Side-chain replacements in a minibinder against a YukD family protein

The target was a YukD family Type VII secretion protein from Ligilactobacillus, or possibly one domain of it: MDEQLIRIGLKYAGTVYDLQVSKKTTLKLLAEQLGPALAVVNVNLPAKFELHLLNKALTLDENVPLQAYPLGNGDQFEVSVRKENDDDK

The starting design was a minibinder of 89 residues: SIEEIVEKIVEEIRRYAEENGIKAEIYVEKKGPGEVDVTSKLIFPDGRIIVFVFYTEGIPLIIRINVGDSEPVLRLYRFLLSLLKKYLQ

Backbone model:
């Protein structure tokens, strides 16, 4: 097993996708990679979205490598559309 | 050059797929000098799909769709990691 990689889940539209990513990645870089990657299998993520860690009370800075946080295999993220000013109407 | 390295990586992925009965759909996008994105959609005979994404300045991403961990999947994963170590380390 490569110890620099972690297996995380990506929850989107009722499906959980198994991802294997480097602990050196950031949420920002991962988000940029996911759109094109999933599009090749006809999964279309929103143009702008955030990755939110599920089931842990931990706030992640999108520019900080994942290895700086106590994340491990089996942690899940969900795709969330930013709610800035969208729900006020 | 990075373009030559990418060509060798793509050729090795295609050869591996052919030898193992895996269909490979490989997309290469040049985004600028020294910036090449490779997306490989690897389809097993039973319909399992692995998406391997490589960016020349990025960190590799492996997406598993409709699969669990089985010996053929783990073997492909190790092969993909060996390519990265061989050409980009």
């Amino acid at each position: 097993m490569d110890e620099q990689l972690i297996r995380i889940g990506l929850k989107y539209a009722g499906t959980v996708y198994d991802l294997q990513v480097s602990k050196k990645t950031t949420l920002k870089l991962l988000a940029e990679q996911l759109g094109p990657a999933l599009a090749v299998v006809n999964v279309n993520l929103p143009a702008k979205f955030e990755l939110h860690l599920l089931n842990k009370a931990l706030t992640l800075d999108e520019n900080v490598p994942l290895q700086a946080y106590p994340l491990g295999n089996g942690d899940q993220f969900e795709v969330s559309v930013r709610k800035e000013n969208d729900d006020d109407k | 050059s990075i373009e030559e390295i990418v060509e060798k990586i793509v050729e090795e992925i295609r050869r591996y797929a052919e030898e193992n009965g895996i269909k490979a759909e490989i997309y290469v996008e040049k985004k600028g000098p020294g910036e090449v994105d490779v997306t490989s959609k690897l389809i097993f005979p039973d319909g399992r799909i692995i998406v391997f994404v490589f960016y020349t300045e990025g960190i590799p991403l492996i997406i598993r769709i409709n699969v669990g961990d089985s010996e053929p999947v783990l073997r492909l994963y190790r092969f993909l990691l060996s390519l990265l170590k061989k050409y980009l380390q």

The site on the target had two adjoining parts: an exposed strand running from Y17 to S22, and a helical stretch from L29 to V41. Between them lay a hydrophobic groove lined by L19, L30, L34, A37 and L38. The binder laid its fourth strand along the target's strand, with backbone hydrogen bonds from binder I62 to target Q20 and from binder R64 to target D18. This pairing pointed binder L61 and I63 toward the groove. The binder's second and third strands covered the helical stretch, while its second helix reached target Q20.

All structures and binding effects described here were computed with a model, not measured. Each round altered the working design, meaning the best variant up to that point, and was judged against it.

Round 1 made the replacement I63->V in the binder's fourth strand, and predicted binding was essentially unchanged. Isoleucine had touched target L19, A37 and L38, whereas valine, one carbon smaller, reached only L19. Binder I65 also lost contact with target Y17. Valine is still hydrophobic and well suited to a strand, which may be why the lost packing cost so little. The starting sequence remained the working design.

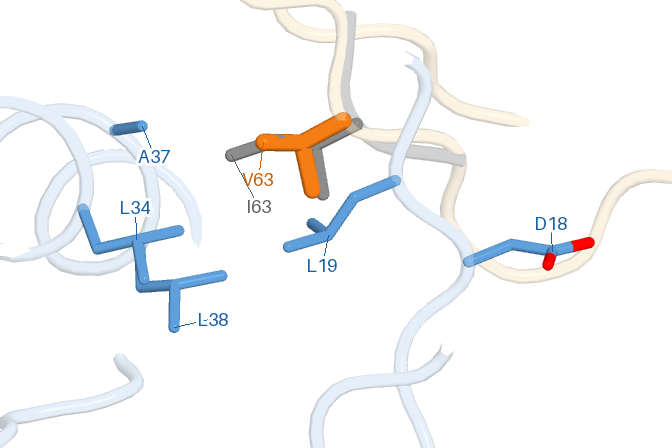
Binder I63->V, with the old side chain in gray, the new one in orange, and target D18, L19, L34, A37 and L38 in blue. Only one of the repeated predictions is pictured each time, with dashes for its possible hydrogen bonds; the text follows the consensus of the predictions, so the two can differ.

Round 2 tried D69->L in a binder loop, with no appreciable effect on predicted binding. Neither aspartate nor leucine held a steady contact with the target, so the added hydrophobic surface apparently had nothing to settle against. Elsewhere, binder Y55 gained target L29 and binder I59 lost target S22. The replacement was not kept.

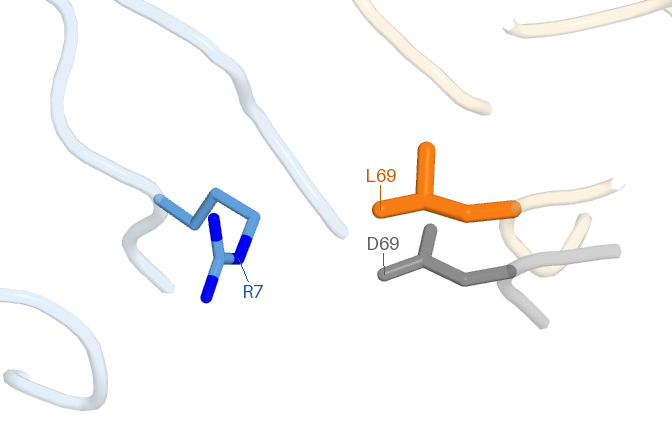
Binder D69->L, shown with target R7.

In round 3, Y77->I in the binder's second helix was predicted to strengthen binding greatly. The tyrosine had rested against target Q20 and hydrogen bonded to it, while isoleucine only grazed that residue. Meanwhile binder R64 gained packing on Q20 and binder L61 reached target L34, although binder I65 lost target V41. One reading is that the bulky ring had kept its neighbors from seating well, at a cost its hydrogen bond did not repay. The I77 variant became the working design.

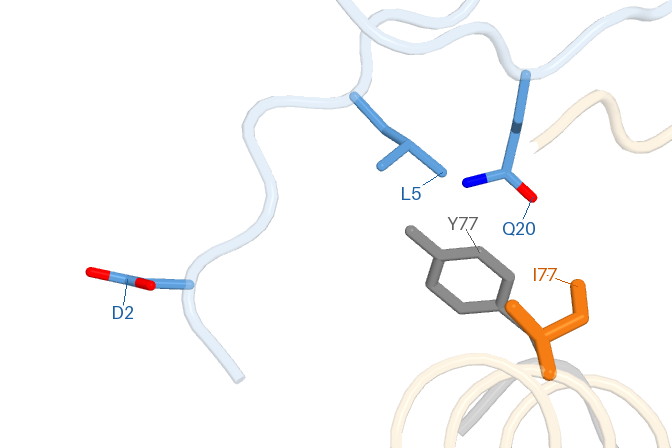
Binder Y77->I, shown with target D2, L5 and Q20.

Round 4 returned to the fourth strand with I63->N, giving what was expected to be a much weaker binder. Asparagine kept target L19 but lost A37 and L38, and packing also disappeared between binder L61 and target L34 and between binder I62 and target Q20. Valine had shown the same short reach without a penalty, so polarity was the likelier problem: an amide in a hydrophobic groove gives up water and finds few partners in exchange. I63 stayed.

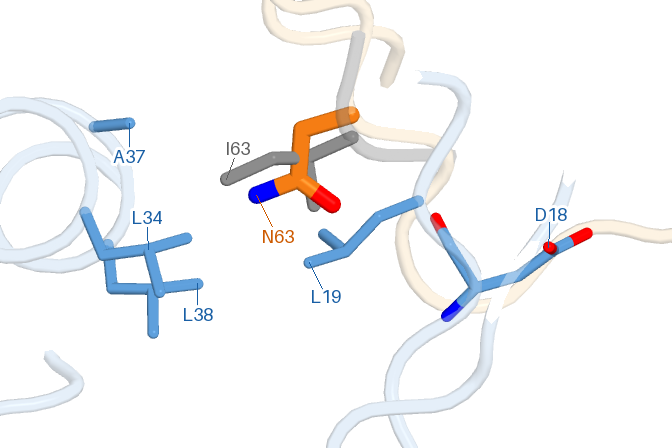
Binder I63->N among target L19, L34, A37 and L38.

Round 5 tested I63->K at the same position and was predicted to weaken binding sharply. The model could not place this variant on the target with confidence, leaving no reliable contacts to compare. Burying a charge among target L19, A37 and L38 would probably be costly, in keeping with the asparagine result. The lysine was discarded.

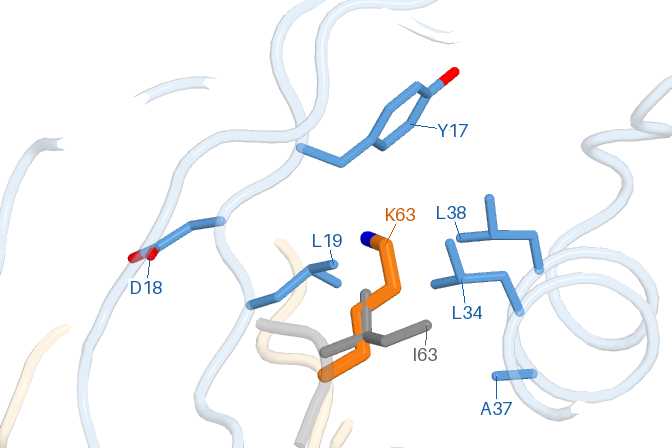
Binder I63->K, shown with target Y17, L19, L34, A37 and L38.

Round 6 combined L61->F in the fourth strand with L81->F in the second helix, and the pair was predicted to weaken binding. F61 retained target L30, Q33 and L34 but exchanged L19 for V21 and A37. F81 touched target L5, just as leucine had. Binder I62 and R64 both lost their packing on target Q20, suggesting a disturbance along the paired strands, though this round alone could not divide the blame. Both leucines were retained.

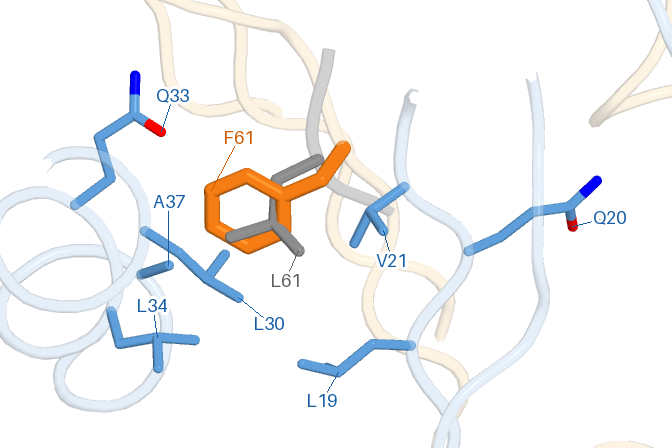
Binder L61->F among target L19, V21, L30, Q33, L34 and A37.

Round 7 changed neighbors in the fourth strand, I62->Y and I63->V, and the result was expected to be a far weaker binder. Y62 preserved both the backbone hydrogen bond and the packing with target Q20, while V63 again reached only L19. Binder R64 lost its packing on Q20, and binder I65 regained target V41. Since valine alone had been neutral, suspicion fell on the tyrosine or the combination, but that earlier test predated I77 and the contacts did not explain so large a drop. Neither replacement was kept.

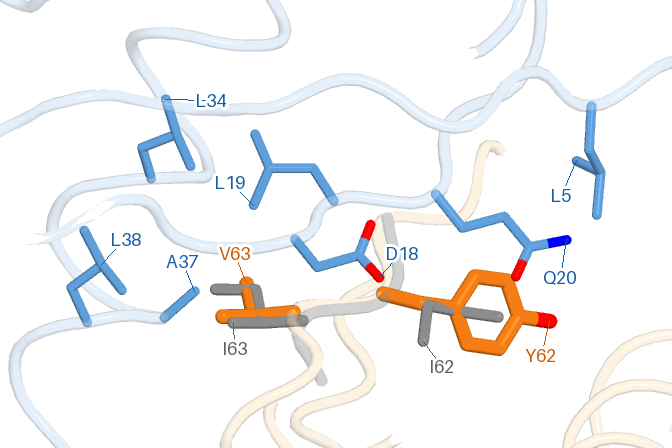
Binder I62->Y and I63->V, shown with target L5, D18, L19, Q20, A37 and L38.

In round 8, L61->W was predicted to weaken binding severely. Like phenylalanine, tryptophan touched target V21 and A37 at the expense of L19. The backbone hydrogen bond from binder I59 to target Q33 also disappeared, as did a salt bridge between binder R64 and target D18. Losses on both sides of position 61 suggested that the large ring had wedged the strand out of place. The working design kept leucine.

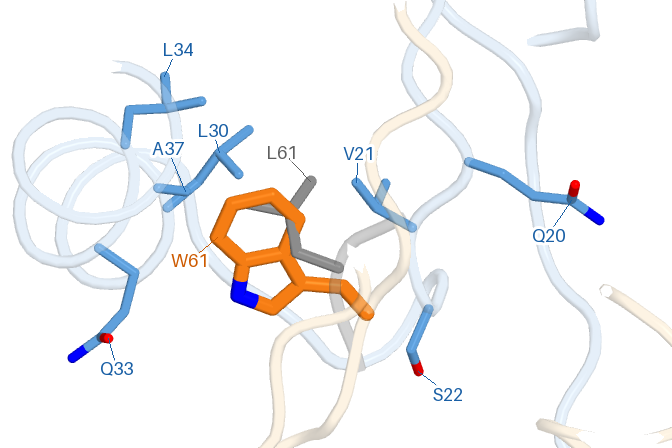
Binder L61->W among target V21, L30, Q33, L34 and A37.

Round 9 put a smaller ring there, L61->H, and this too was expected to be a much weaker binder. Histidine hydrogen bonded to target Q33 and touched V21, T25 and L30, but it gave up L19 and L34. A new polar contact apparently could not make up for leucine's hydrophobic fit in the groove, and histidine was set aside.

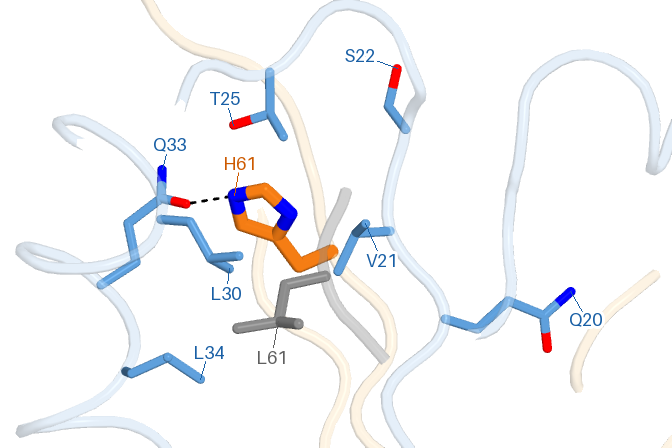
Binder L61->H, shown with target V21, T25, L30, Q33 and L34.

Round 10 moved to the binder's second strand, where D37->L was predicted to strengthen binding. Aspartate had made no lasting contact, whereas leucine lay against target P36. Proline's ring offers a nonpolar surface that plausibly suited leucine better than a carboxylate. Binder I65 also took over from binder I49 in packing against target V41, while binder R64 lost its salt bridge to target D18 and its packing on Q20. L37 joined I77 in the working design.

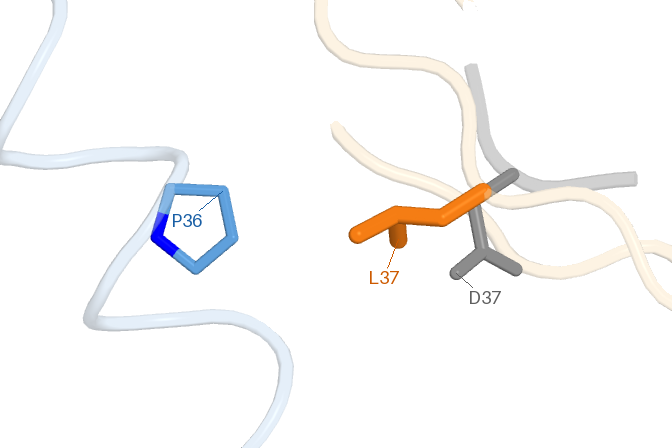
Binder D37->L beside target P36.

Round 11 paired V53->T in the third strand with I59->D in the fourth, and together they were predicted to weaken binding greatly. Threonine held on to target Q33 but lost A37. Aspartate kept the backbone hydrogen bond to Q33, which needs no particular side chain, but lost isoleucine's packing on target T25 and L29. Both replacements put polar groups where nonpolar ones had been in contact, so either could have been responsible. Neither was carried forward.

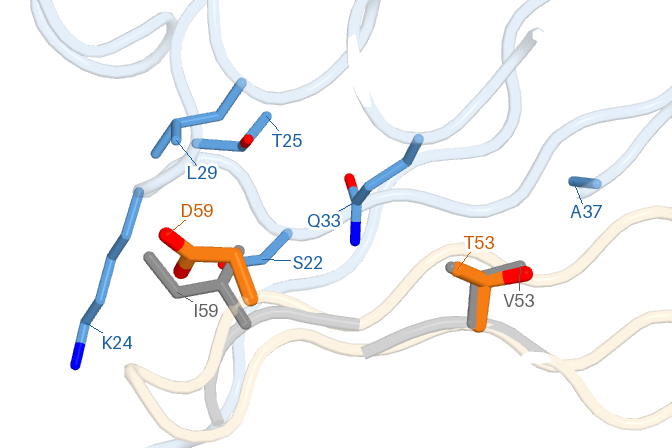
Binder V53->T and I59->D, shown with target T25, L29, Q33 and A37.

Round 12 reversed a charge in the binder's first strand with K23->D, leaving predicted binding about where it was. Neither side chain engaged the target, which probably explained the indifference. Binder I49 regained target V41 without evident benefit, and K23 stayed.

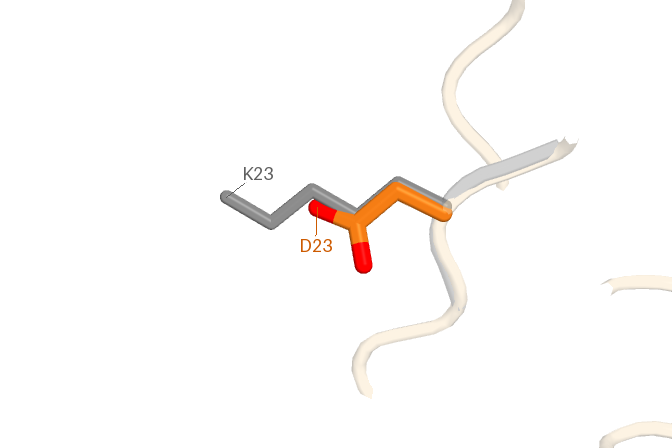
Binder K23->D, with no target residue near enough to be drawn.

Round 13 tested L61->F on its own, and the variant was expected to be a much weaker binder. The ring again traded target L19 for V21. Binder I62 lost its packing on target Q20, binder R64 its hydrogen bond to Q20, and binder Y55 its contact with target L29. Gains elsewhere, including the salt bridge from R64 to target D18, did not compensate. Every ring tried at position 61 had lost L19, suggesting that shape mattered here as well as hydrophobicity. Leucine was retained.

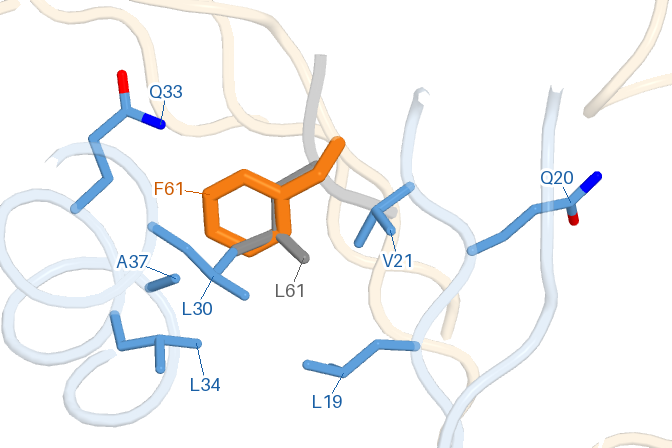
Binder L61->F, shown with target L19, Q20, V21, L30, Q33 and L34.

In round 14, I49->V in the third strand made little difference to predicted binding. In this working design the isoleucine only brushed target V41, and valine did the same, so there seemed to be little packing to lose. The working design was unchanged.

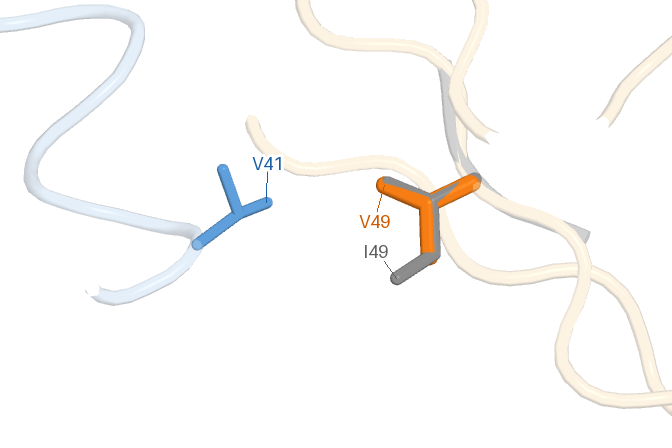
Binder I49->V beside target V41.

Round 15 tried Y55->H, also in the third strand, and the variant was expected to bind about as well as before. Tyrosine had leaned on target L29 and Q33, while histidine scarcely reached Q33. Binder R64 recovered its salt bridge to target D18. Either that offset the loss or the tyrosine's packing had contributed little. Y55 remained.

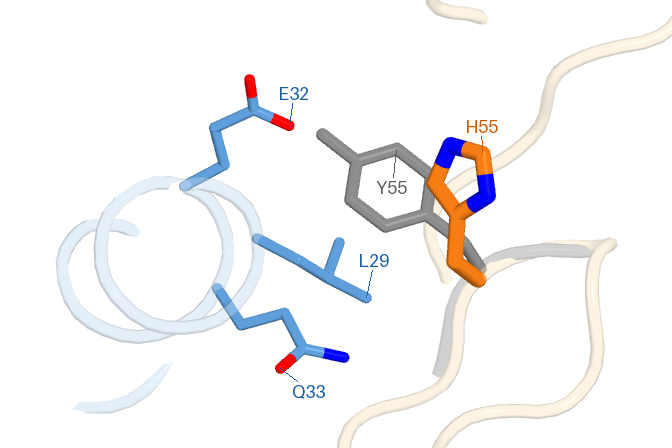
Binder Y55->H, shown with target L29, E32 and Q33.

Round 16 combined I63->V in the fourth strand with V67->A in the following loop, and the pair was predicted to strengthen binding. Position 63 kept target L19 and lost L38, while position 67 made only glancing contact with target D18 before and after. These contacts did not explain the gain. I63->V had been neutral in the starting design and V67->A had not been tested alone, so neither could be given the credit. Both entered the working design.

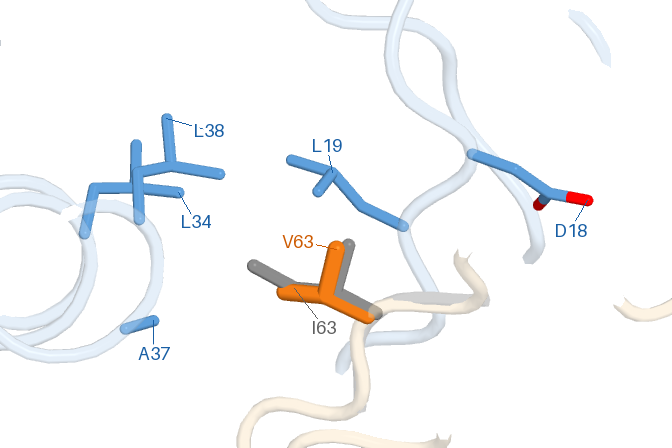
Binder I63->V among target D18, L19, L34, A37 and L38.

Round 17 shortened another fourth-strand residue with I65->V, and predicted binding held roughly steady. Isoleucine had spanned target Y17 and V41, whereas valine made only faint contact with V41. Binder Y55 also lost target Q33. This end of the groove appeared to tolerate a smaller hydrophobic residue, but with no advantage the replacement was not adopted.

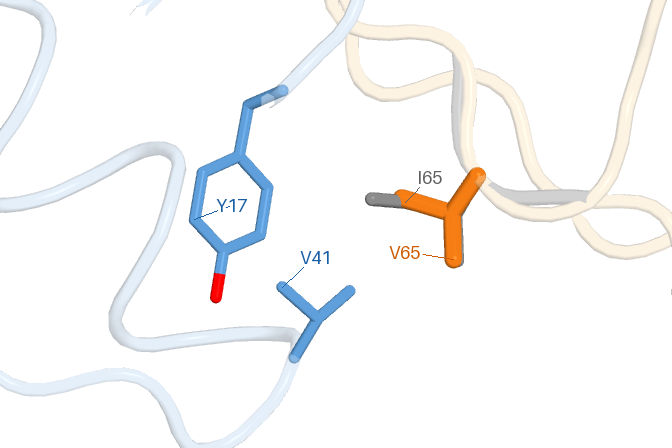
Binder I65->V, shown with target Y17 and V41.

The best design overall came from round 16 and carried Y77->I, D37->L, I63->V and V67->A. It had a confidently modelled interface and was expected to be a far stronger binder than the starting design.

Its sequence was: SIEEIVEKIVEEIRRYAEENGIKAEIYVEKKGPGEVLVTSKLIFPDGRIIVFVFYTEGIPLIVRINAGDSEPVLRLIRFLLSLLKKYLQ

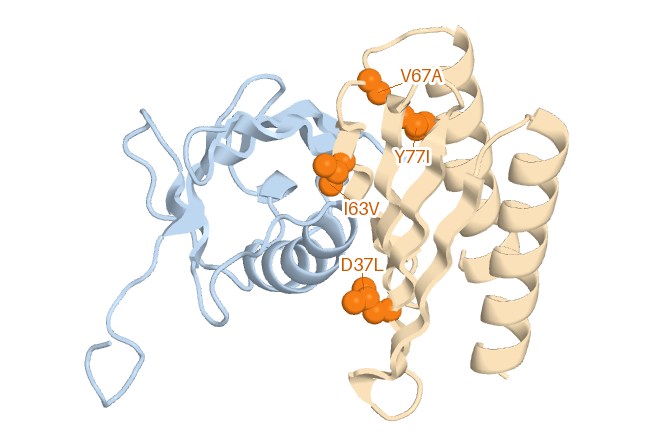
The whole final complex, with the target in pale blue, the binder in pale orange, and side chains that differ from the start as orange spheres.

Against this target, the predictions favored a binder strand paired through the backbone of positions 62 and 64 to target Q20 and D18, with aliphatic side chains facing the groove. Binder position 61 did best as leucine, touching target L19, L30, Q33 and L34. Position 63 accepted isoleucine or valine against L19. Around that core, the favored design kept binder I59 on target T25 and L29, and binder V51 and V53 over target A37. It also benefited from leucine at position 37 against target P36, and especially from isoleucine in place of tyrosine at position 77, near target Q20. Binder positions 49, 55 and 65 tolerated the smaller residues tried, and the charge changes at 23 and 69 mattered little.

The predictions argued against rings at binder position 61 and polar or charged residues at 63. They also disfavored polar residues at 53 and 59 together, and tyrosine at 62 alongside valine at 63. Overall they favored compact, well-fitting hydrophobic side chains, even where a bulkier or more polar alternative offered a hydrogen bond.